Nanobody edits against an actinomycete reactive intermediate/imine deaminase

The site on this reactive intermediate/imine deaminase from Actinomycetes posed a mixed chemical problem. Its helices carried charged side chains, which are costly to bury without partners, beside small nonpolar residues and a loop with exposed backbone groups. All structures and effects on binding described here were computed, and none was measured in a laboratory.

Target sequence: MSDTTVIRTEGAPAPAHTFSQGIKKGNLLQVSGQGPMDPVTNKYIAEGDVREQTRRTLENVKAILEAGGASVEDVLMFRVYLTTRDDFAAMNDVYGEFIAANVPSGQLPCRTTVFVDLPHEVMLVEIDALAVTG

Starting nanobody: QVQLQESGGGLVQPGGSLRLSCTASESLYSFYIMGWYRQISGKERELVARIYSFGNPADYSDSVKGRFTITRDNTKNTVYLQMNSLKRGDTAVYYCNAARFYEGRIENIWGQGTQVTVSS

Computed backbone of the complex, before any changes:
């Protein structure tokens, strides 16, 4: 039997399509790409504001990590997807705040940042995460 | 070395007010977060309030919400904690903290602490 656990929480937006918020298998937890969606209203927020969108997106990732029994400090890799180079500095400022607030050891996870089209016109940013517990 | 200089502690009666100041030796934009922690005698150091450099709302512990306000003055490189409606349970050493990216990690910098005593 698989030791796979589907992670589901109301602290992050309901999945809009055929994917889970997160999947835990053994001590690995993959968080699906999150966008800047309000988990209560299920609407994208902060059109044109990558700082607020990054904050909301990271909080959605954090909620899924915690529902799976992990913390931000357990993250090995964040993948960040932006729609334009113009947003990199603002995203990175907010990302730095998030890591500083949530990683008491000060050790940084891996990160990849790329520039791509995203599934919804309001989205300026999407972020996924891979964590290892234990 | 970045240094944080706290001031403003002292003795105050219950219901009184104090304003703590924390001045950094460099621009506040060098830090992602500045904030105040406190250590009540016999307990672990705990977050009181923190303020972010790039637009996130300030965080407050539940025990001080509505009574304490954190603000910043970037021109003076100073963060303030306005403490109103002080209670005996607010007696503690208050520490300023700043967090920055430095040489491949997040570095936390601490002040030396300032005593706040709420007593009649």
């Amino acid at each position: 039997m698989s030791d796979t656990t589907v992670i589901r929480t109301e602290g992050a937006p309901a999945p809009a399509h055929t994917f889970s918020q997160g999947i835990k298998k053994g001590n690995l937890l993959q968080v699906s790409g999150q966008g800047p969606m309000d988990p209560v209203t299920n609407k994208y927020i902060a059109e044109g504001d990558v700082r607020e969108q990054t904050r909301r997106t990271l909080e959605n990732v954090k909620a899924i990590l915690e529902a799976g029994g992990a913390s931000v400090e357990d993250v090995l890799m964040f993948r960040v997807y932006l729609t334009t180079r113009d947003d990199f500095a603002a995203m990175n400022d907010v990302y730095g705040e998030f890591i500083a607030a949530n990683v008491p050891s000060g050790q940084l996870p891996c990160r990849t940042t790329v520039f791509v089209d995203l599934p919804h016109e309001v989205m300026l940013v999407e972020i996924d995460a891979l964590a290892v517990t234990g | 070395q970045v240094q944080l200089q706290e001031s403003g502690g002292g003795l105050v009666q219950p219901g009184g007010s104090l304003r703590l100041s924390c001045t950094a030796s460099e621009s506040l934009y060098s830090f992602y977060i500045m904030g105040w922690y406190r250590q009540i005698s016999g307990k672990e150091r705990e977050l009181v309030a923190r303020i972010y450099s790039f637009g996130n709302p300030a965080d407050y512990s539940d025990s001080v919400k509505g009574r304490f306000t954190i603000t910043r003055d970037n021109t003076k490189n100073t963060v303030y904690l306005q403490m109103n409606s002080l209670k005996r349970g607010d007696t503690a050493v208050y520490y300023c903290n700043a967090a920055r990216f430095y040489e491949g990690r997040i570095e936390n910098i601490w002040g030396q602490g300032t005593q706040v005593t709420v007593s009649s």

Residues were numbered sequentially along each chain, not by an antibody scheme. In the starting model, the binder's CDR1 lay over target Gly96, Glu97, Ala100 and Ala101, CDR2 gathered around Glu97, and CDR3 reached the target loop from Ser105 to Leu108. Each candidate was made from the parent sequence, meaning the best design up to that point.

1. In the A58P variant, predicted recognition of the target was better. Neither alanine nor proline at this CDR2 position made a steady target contact, so contacts did not explain the gain. Proline restricts the backbone and may have steadied the loop. The edit was kept.

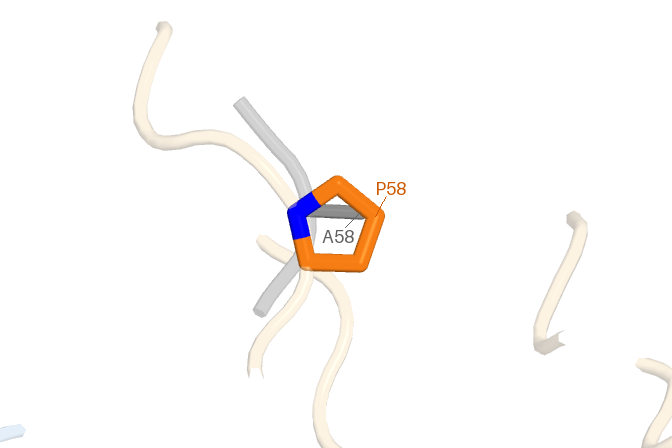
Binder edit A58P, with the old side chain gray and the new one orange; target residues, blue in close-ups, were too distant to be drawn here. Here and below, any dashes link polar atoms that lie close in one sampled model; the text counts only contacts that most of the models share.

2. As a result of Y52F, modelled affinity increased. Both rings at this CDR2 position rested against target Glu97. The tyrosine hydroxyl had no hydrogen bond to the target, so removing it may have lowered the cost of shedding water while preserving the packing. Phe52 entered the parent sequence.

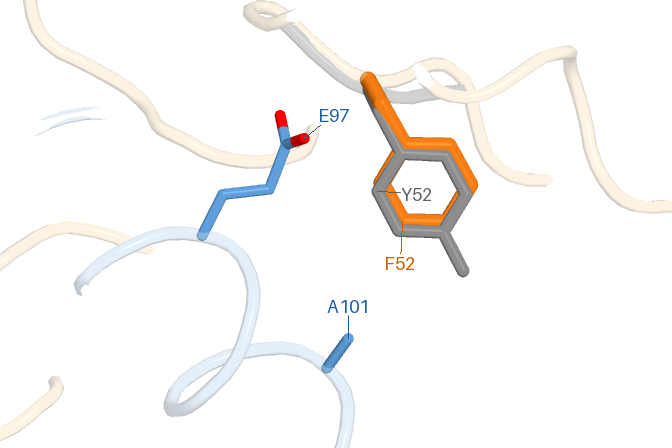
Binder edit Y52F with target Glu97 and Ala101.

3. With Y32E in place, the binder was expected to bind far worse. Its CDR1 Tyr32 had covered target Gly96, Glu97 and Ala100, whereas the candidate could not be placed reliably on the target. Glutamate probably failed to cover this shallow helical patch and brought a negative charge close to Glu97. Tyrosine stayed.

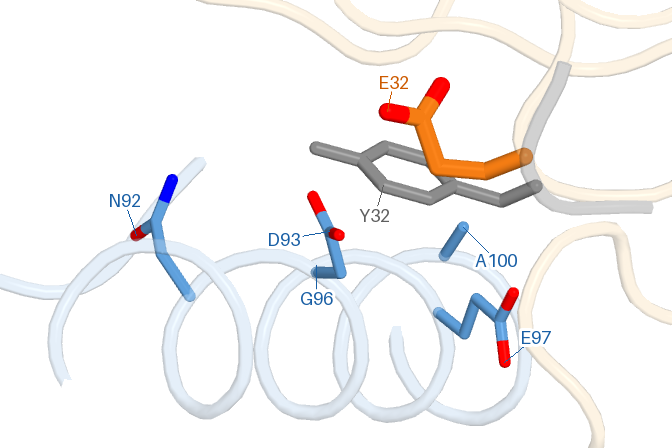
Binder edit Y32E with target Asp93, Gly96, Glu97 and Ala100.

4. F52S and R105S, computed together against the parent sequence, were strongly negative for binding. Binder Phe52 had leaned on target Glu97, and Arg105 in CDR3 had hydrogen-bonded to the backbone of target Ser105. No dependable complex emerged with the two short serines. Lost reach and surface were a likely cause, but the effects could not be separated, and both edits were dropped.

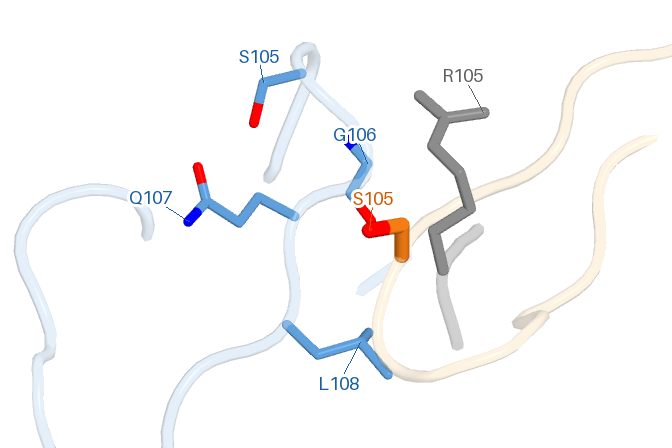
Binder edit R105S, overlaid on the parent pose, with target Ser105, Gly106, Gln107 and Leu108.

5. In the I106V variant, predicted recognition was much poorer. Ile106 in CDR3 had nestled against target Ala100, Gly106 and Leu108, with a backbone-to-backbone hydrogen bond to Gly106. With valine, the binding mode became uncertain. Losing one carbon may have loosened the packing in this parent sequence, although the contacts hardly explained so large a drop. Isoleucine was retained.

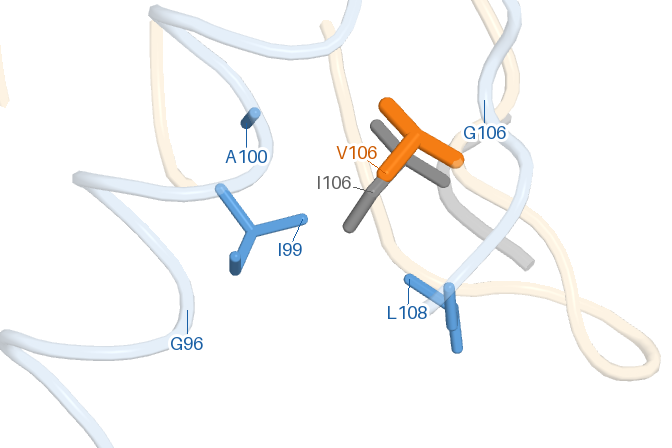
Binder edit I106V with target Ile99, Ala100, Gly106 and Leu108.

6. After R105M, computed affinity held about level. The binder's arginine hydrogen bond to the backbone of target Ser105 gave way to methionine packing against target Gly106 and Gln107. This suggested that a long neutral side chain could serve here and that positive charge was dispensable. The parent sequence was unchanged.

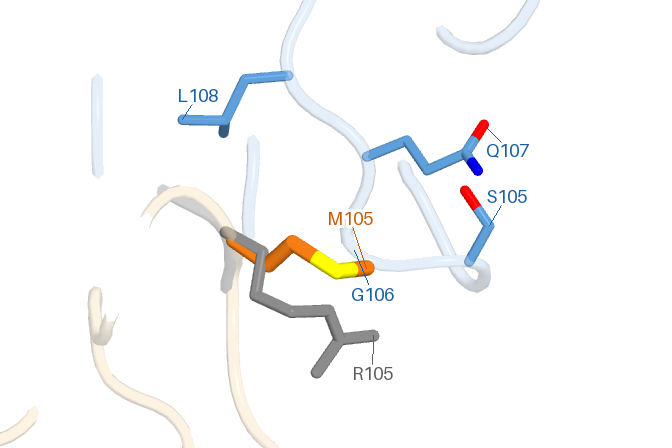
Binder edit R105M beside the target loop from Ser105 to Leu108.

7. With F52Q, the binder was predicted to hold the target far less well. Its Phe52 ring had lain against target Glu97, and the glutamine candidate found no well-defined placement. A flexible polar amide apparently could not replace the flat surface that both tyrosine and phenylalanine had offered. The edit was discarded.

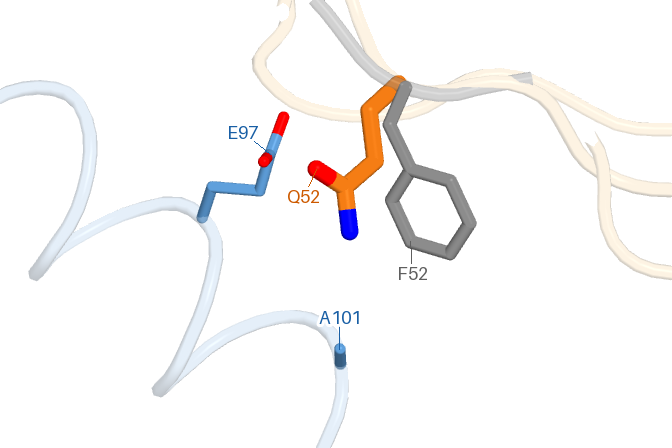
Binder edit F52Q, overlaid on the parent pose, with target Glu97 and Ala101.

8. Compared with the parent sequence, N56T was positive for computed binding. Asn56 in CDR2 had hydrogen-bonded to target Glu97, while threonine bonded to both Glu97 and target Arg55. The backbone of binder Phe54 also gained a hydrogen bond to that arginine. The compact, hydroxyl-bearing side chain seemed to suit this pair of opposite charges, and it was carried forward.

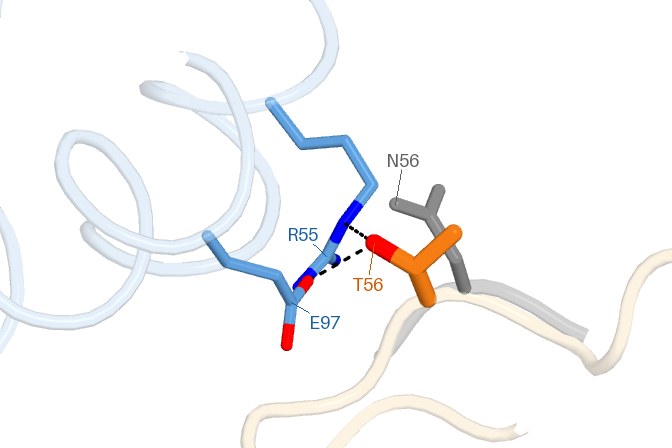
Binder edit N56T with target Arg55 and Glu97.

9. In the variant combining G55H and I106V, modelled recognition was better. Gly55 in CDR2 had only grazed target Arg55 and Glu97. Histidine packed against target Arg51, Glu52, Arg55 and Val94, hydrogen-bonded to Glu52, and bonded through its backbone to Glu97. Binder Val106 kept the contact with target Ala100 and the backbone bond to Gly106, but its other packing shifted from Gly106 and Leu108 to Val103 and Ser105.

Elsewhere, binder Phe52 reached target Ala101, binder Phe101 reached target Gly96, and binder Thr56 added a backbone bond to target Glu97. Binder Phe54 and Thr56 lost their bonds to target Arg55. Since I106V alone had fared badly in an earlier parent sequence, histidine was the likelier source of the gain, though no candidate isolated it. Both edits were kept.

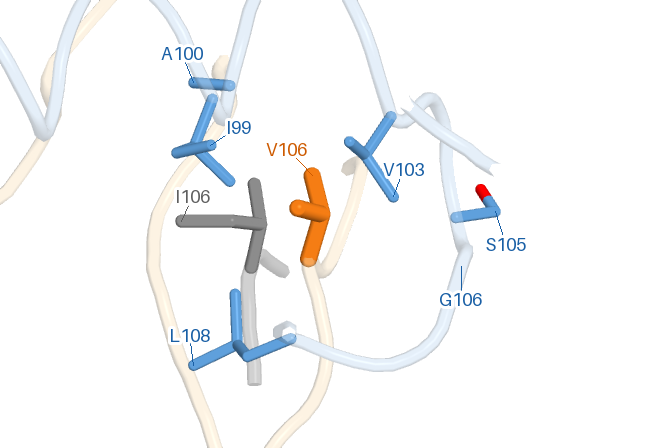
Binder edit I106V with target Ala100, Val103, Ser105 and Gly106.

10. As a result of V106T, predicted affinity fell sharply. Binder Val106 had sat among target Ala100, Val103 and Ser105, and the threonine candidate gave no trustworthy arrangement. The two side chains are similar in shape, so the likely penalty was placing a hydroxyl in a largely nonpolar niche. Valine stayed.

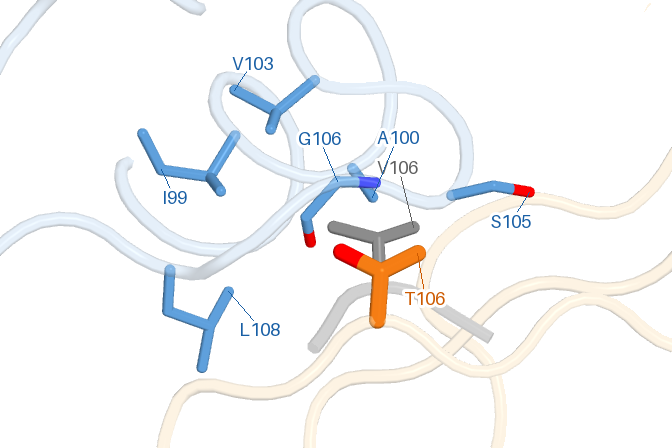
Binder edit V106T, overlaid on the parent pose, with target Ala100, Val103, Ser105 and Gly106.

11. With F54G in place, binding was expected to be much weaker. Phe54 in CDR2 had spanned target Asp93 and Glu97 and made a backbone hydrogen bond to Glu97. The glycine candidate had no settled position on the target. Loss of the ring's surface and a more flexible loop may both have contributed. The edit was rejected.

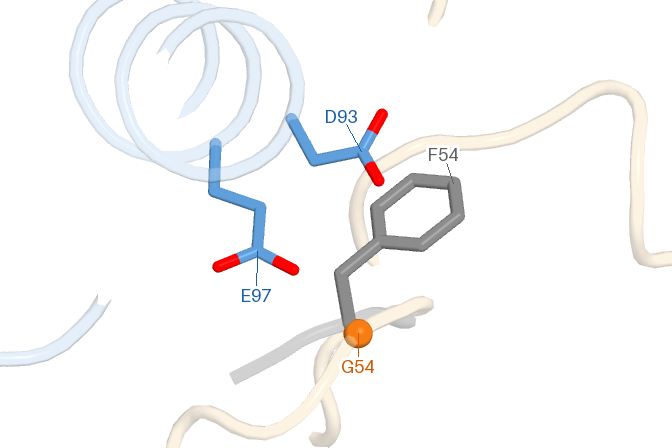
Binder edit F54G with target Asp93 and Glu97.

12. I33V and H55G together were strongly negative for computed binding. Ile33 in CDR1 had contacted target Ala100 and Ala101, but valine only brushed Ala100. Binder Gly55 kept the backbone bond to target Glu97 and lost histidine's contacts with Arg51, Glu52, Arg55 and Val94. Binder Val106 also left target Ala100, and binder Asn108 lost a hydrogen bond to target Ser105. Both edits removed packing, so neither could be blamed alone, and neither was kept.

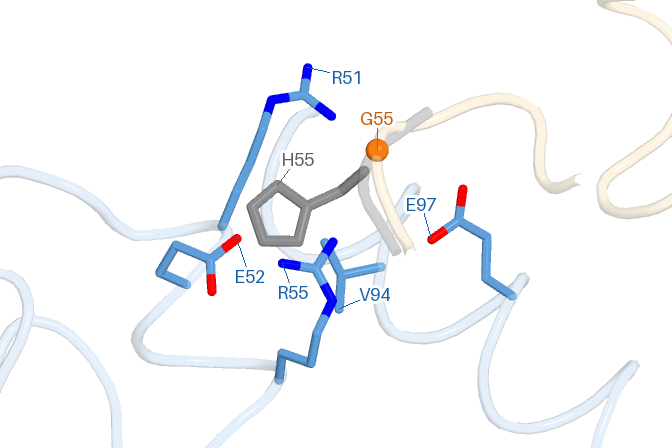
Binder edit H55G with target Arg51, Glu52, Arg55, Val94 and Glu97.

13. In the V106L variant, predicted recognition was far poorer. Leucine touched target Ala100 and Gly106 but lacked valine's contacts with Val103 and Ser105 and its backbone bond to Gly106. The backbone bond between binder Gly104 and target Leu108 also went, as did the packing of binder Arg105 against target Gly106. Binder Tyr32 exchanged target Ala100 for Asp93. Leucine branches farther from the backbone than valine or isoleucine, which may have pushed the two loops out of alignment. The parent sequence stood.

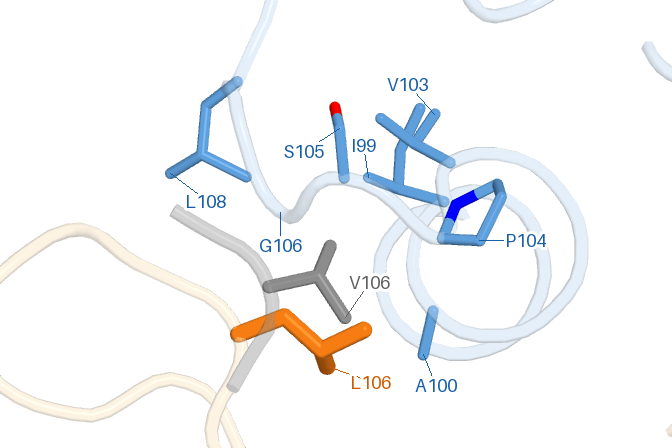
Binder edit V106L with target Ala100, Val103, Ser105, Gly106 and Leu108.

14. Following T56Q, modelled affinity decreased greatly. Binder Thr56 had held target Glu97 through both side chain and backbone, while glutamine left the complex poorly defined. Being longer than threonine or asparagine, it probably carried its polar group past the useful position. Threonine was retained.

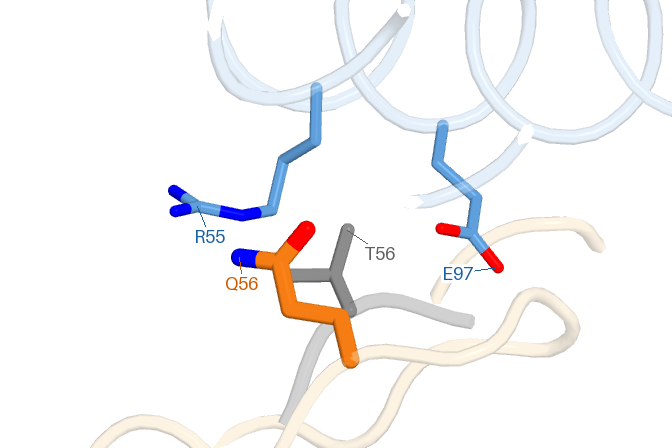
Binder edit T56Q, overlaid on the parent pose, with target Arg55 and Glu97.

15. With F52W and V106P in place, the binder was predicted to bind far worse. Its Phe52 had packed against target Glu97 and Ala101, and its Val106 had lain against the target loop, bonded to Gly106. The candidate yielded no reliable binding geometry. Proline lacks a backbone NH and tryptophan may have been too bulky, but their shares of the loss were unknown. Neither was adopted.

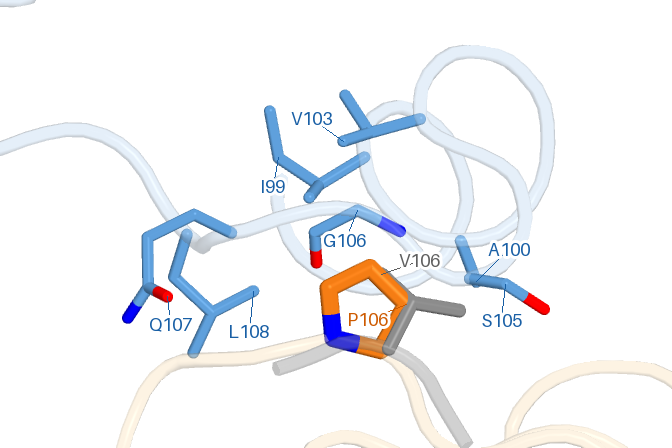
Binder edit V106P, overlaid on the parent pose, with target Ala100, Val103, Ser105 and Gly106.

The best design overall was candidate 9, carrying Y52F, G55H, N56T, A58P and I106V. Its predicted binding was far better than that of the starting nanobody, and its interface was modelled with confidence.

Final sequence: QVQLQESGGGLVQPGGSLRLSCTASESLYSFYIMGWYRQISGKERELVARIFSFHTPPDYSDSVKGRFTITRDNTKNTVYLQMNSLKRGDTAVYYCNAARFYEGRVENIWGQGTQVTVSS

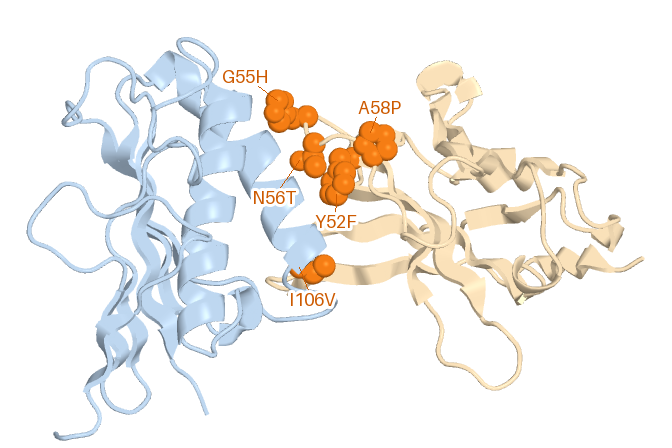
The final complex, with the target pale blue, the binder pale orange and the side chains that differ from the start as orange spheres.

The predictions favored a binder that surrounded target Glu97 with aromatic rings and hydrogen bonds. Binder Tyr32, Phe52 and Phe54 supplied the rings, while the short polar Thr56 and the backbone of residues 54 to 56 supplied the bonds. In the favored design, binder His55 extended to target Glu52 and its neighbors, binder Ile33 and Phe101 covered nonpolar surface around target Ala100, and binder Pro58 helped without steady contact. Along the target loop, the models preferred backbone pairing and a nonpolar, beta-branched residue at binder position 106, with valine succeeding only in a design that also had His55 and Thr56. Binder position 105 accepted arginine or methionine. The predictions argued against an acid at binder position 32, loss of the ring at 52 or 54, a longer amide at 56, and threonine or leucine at 106.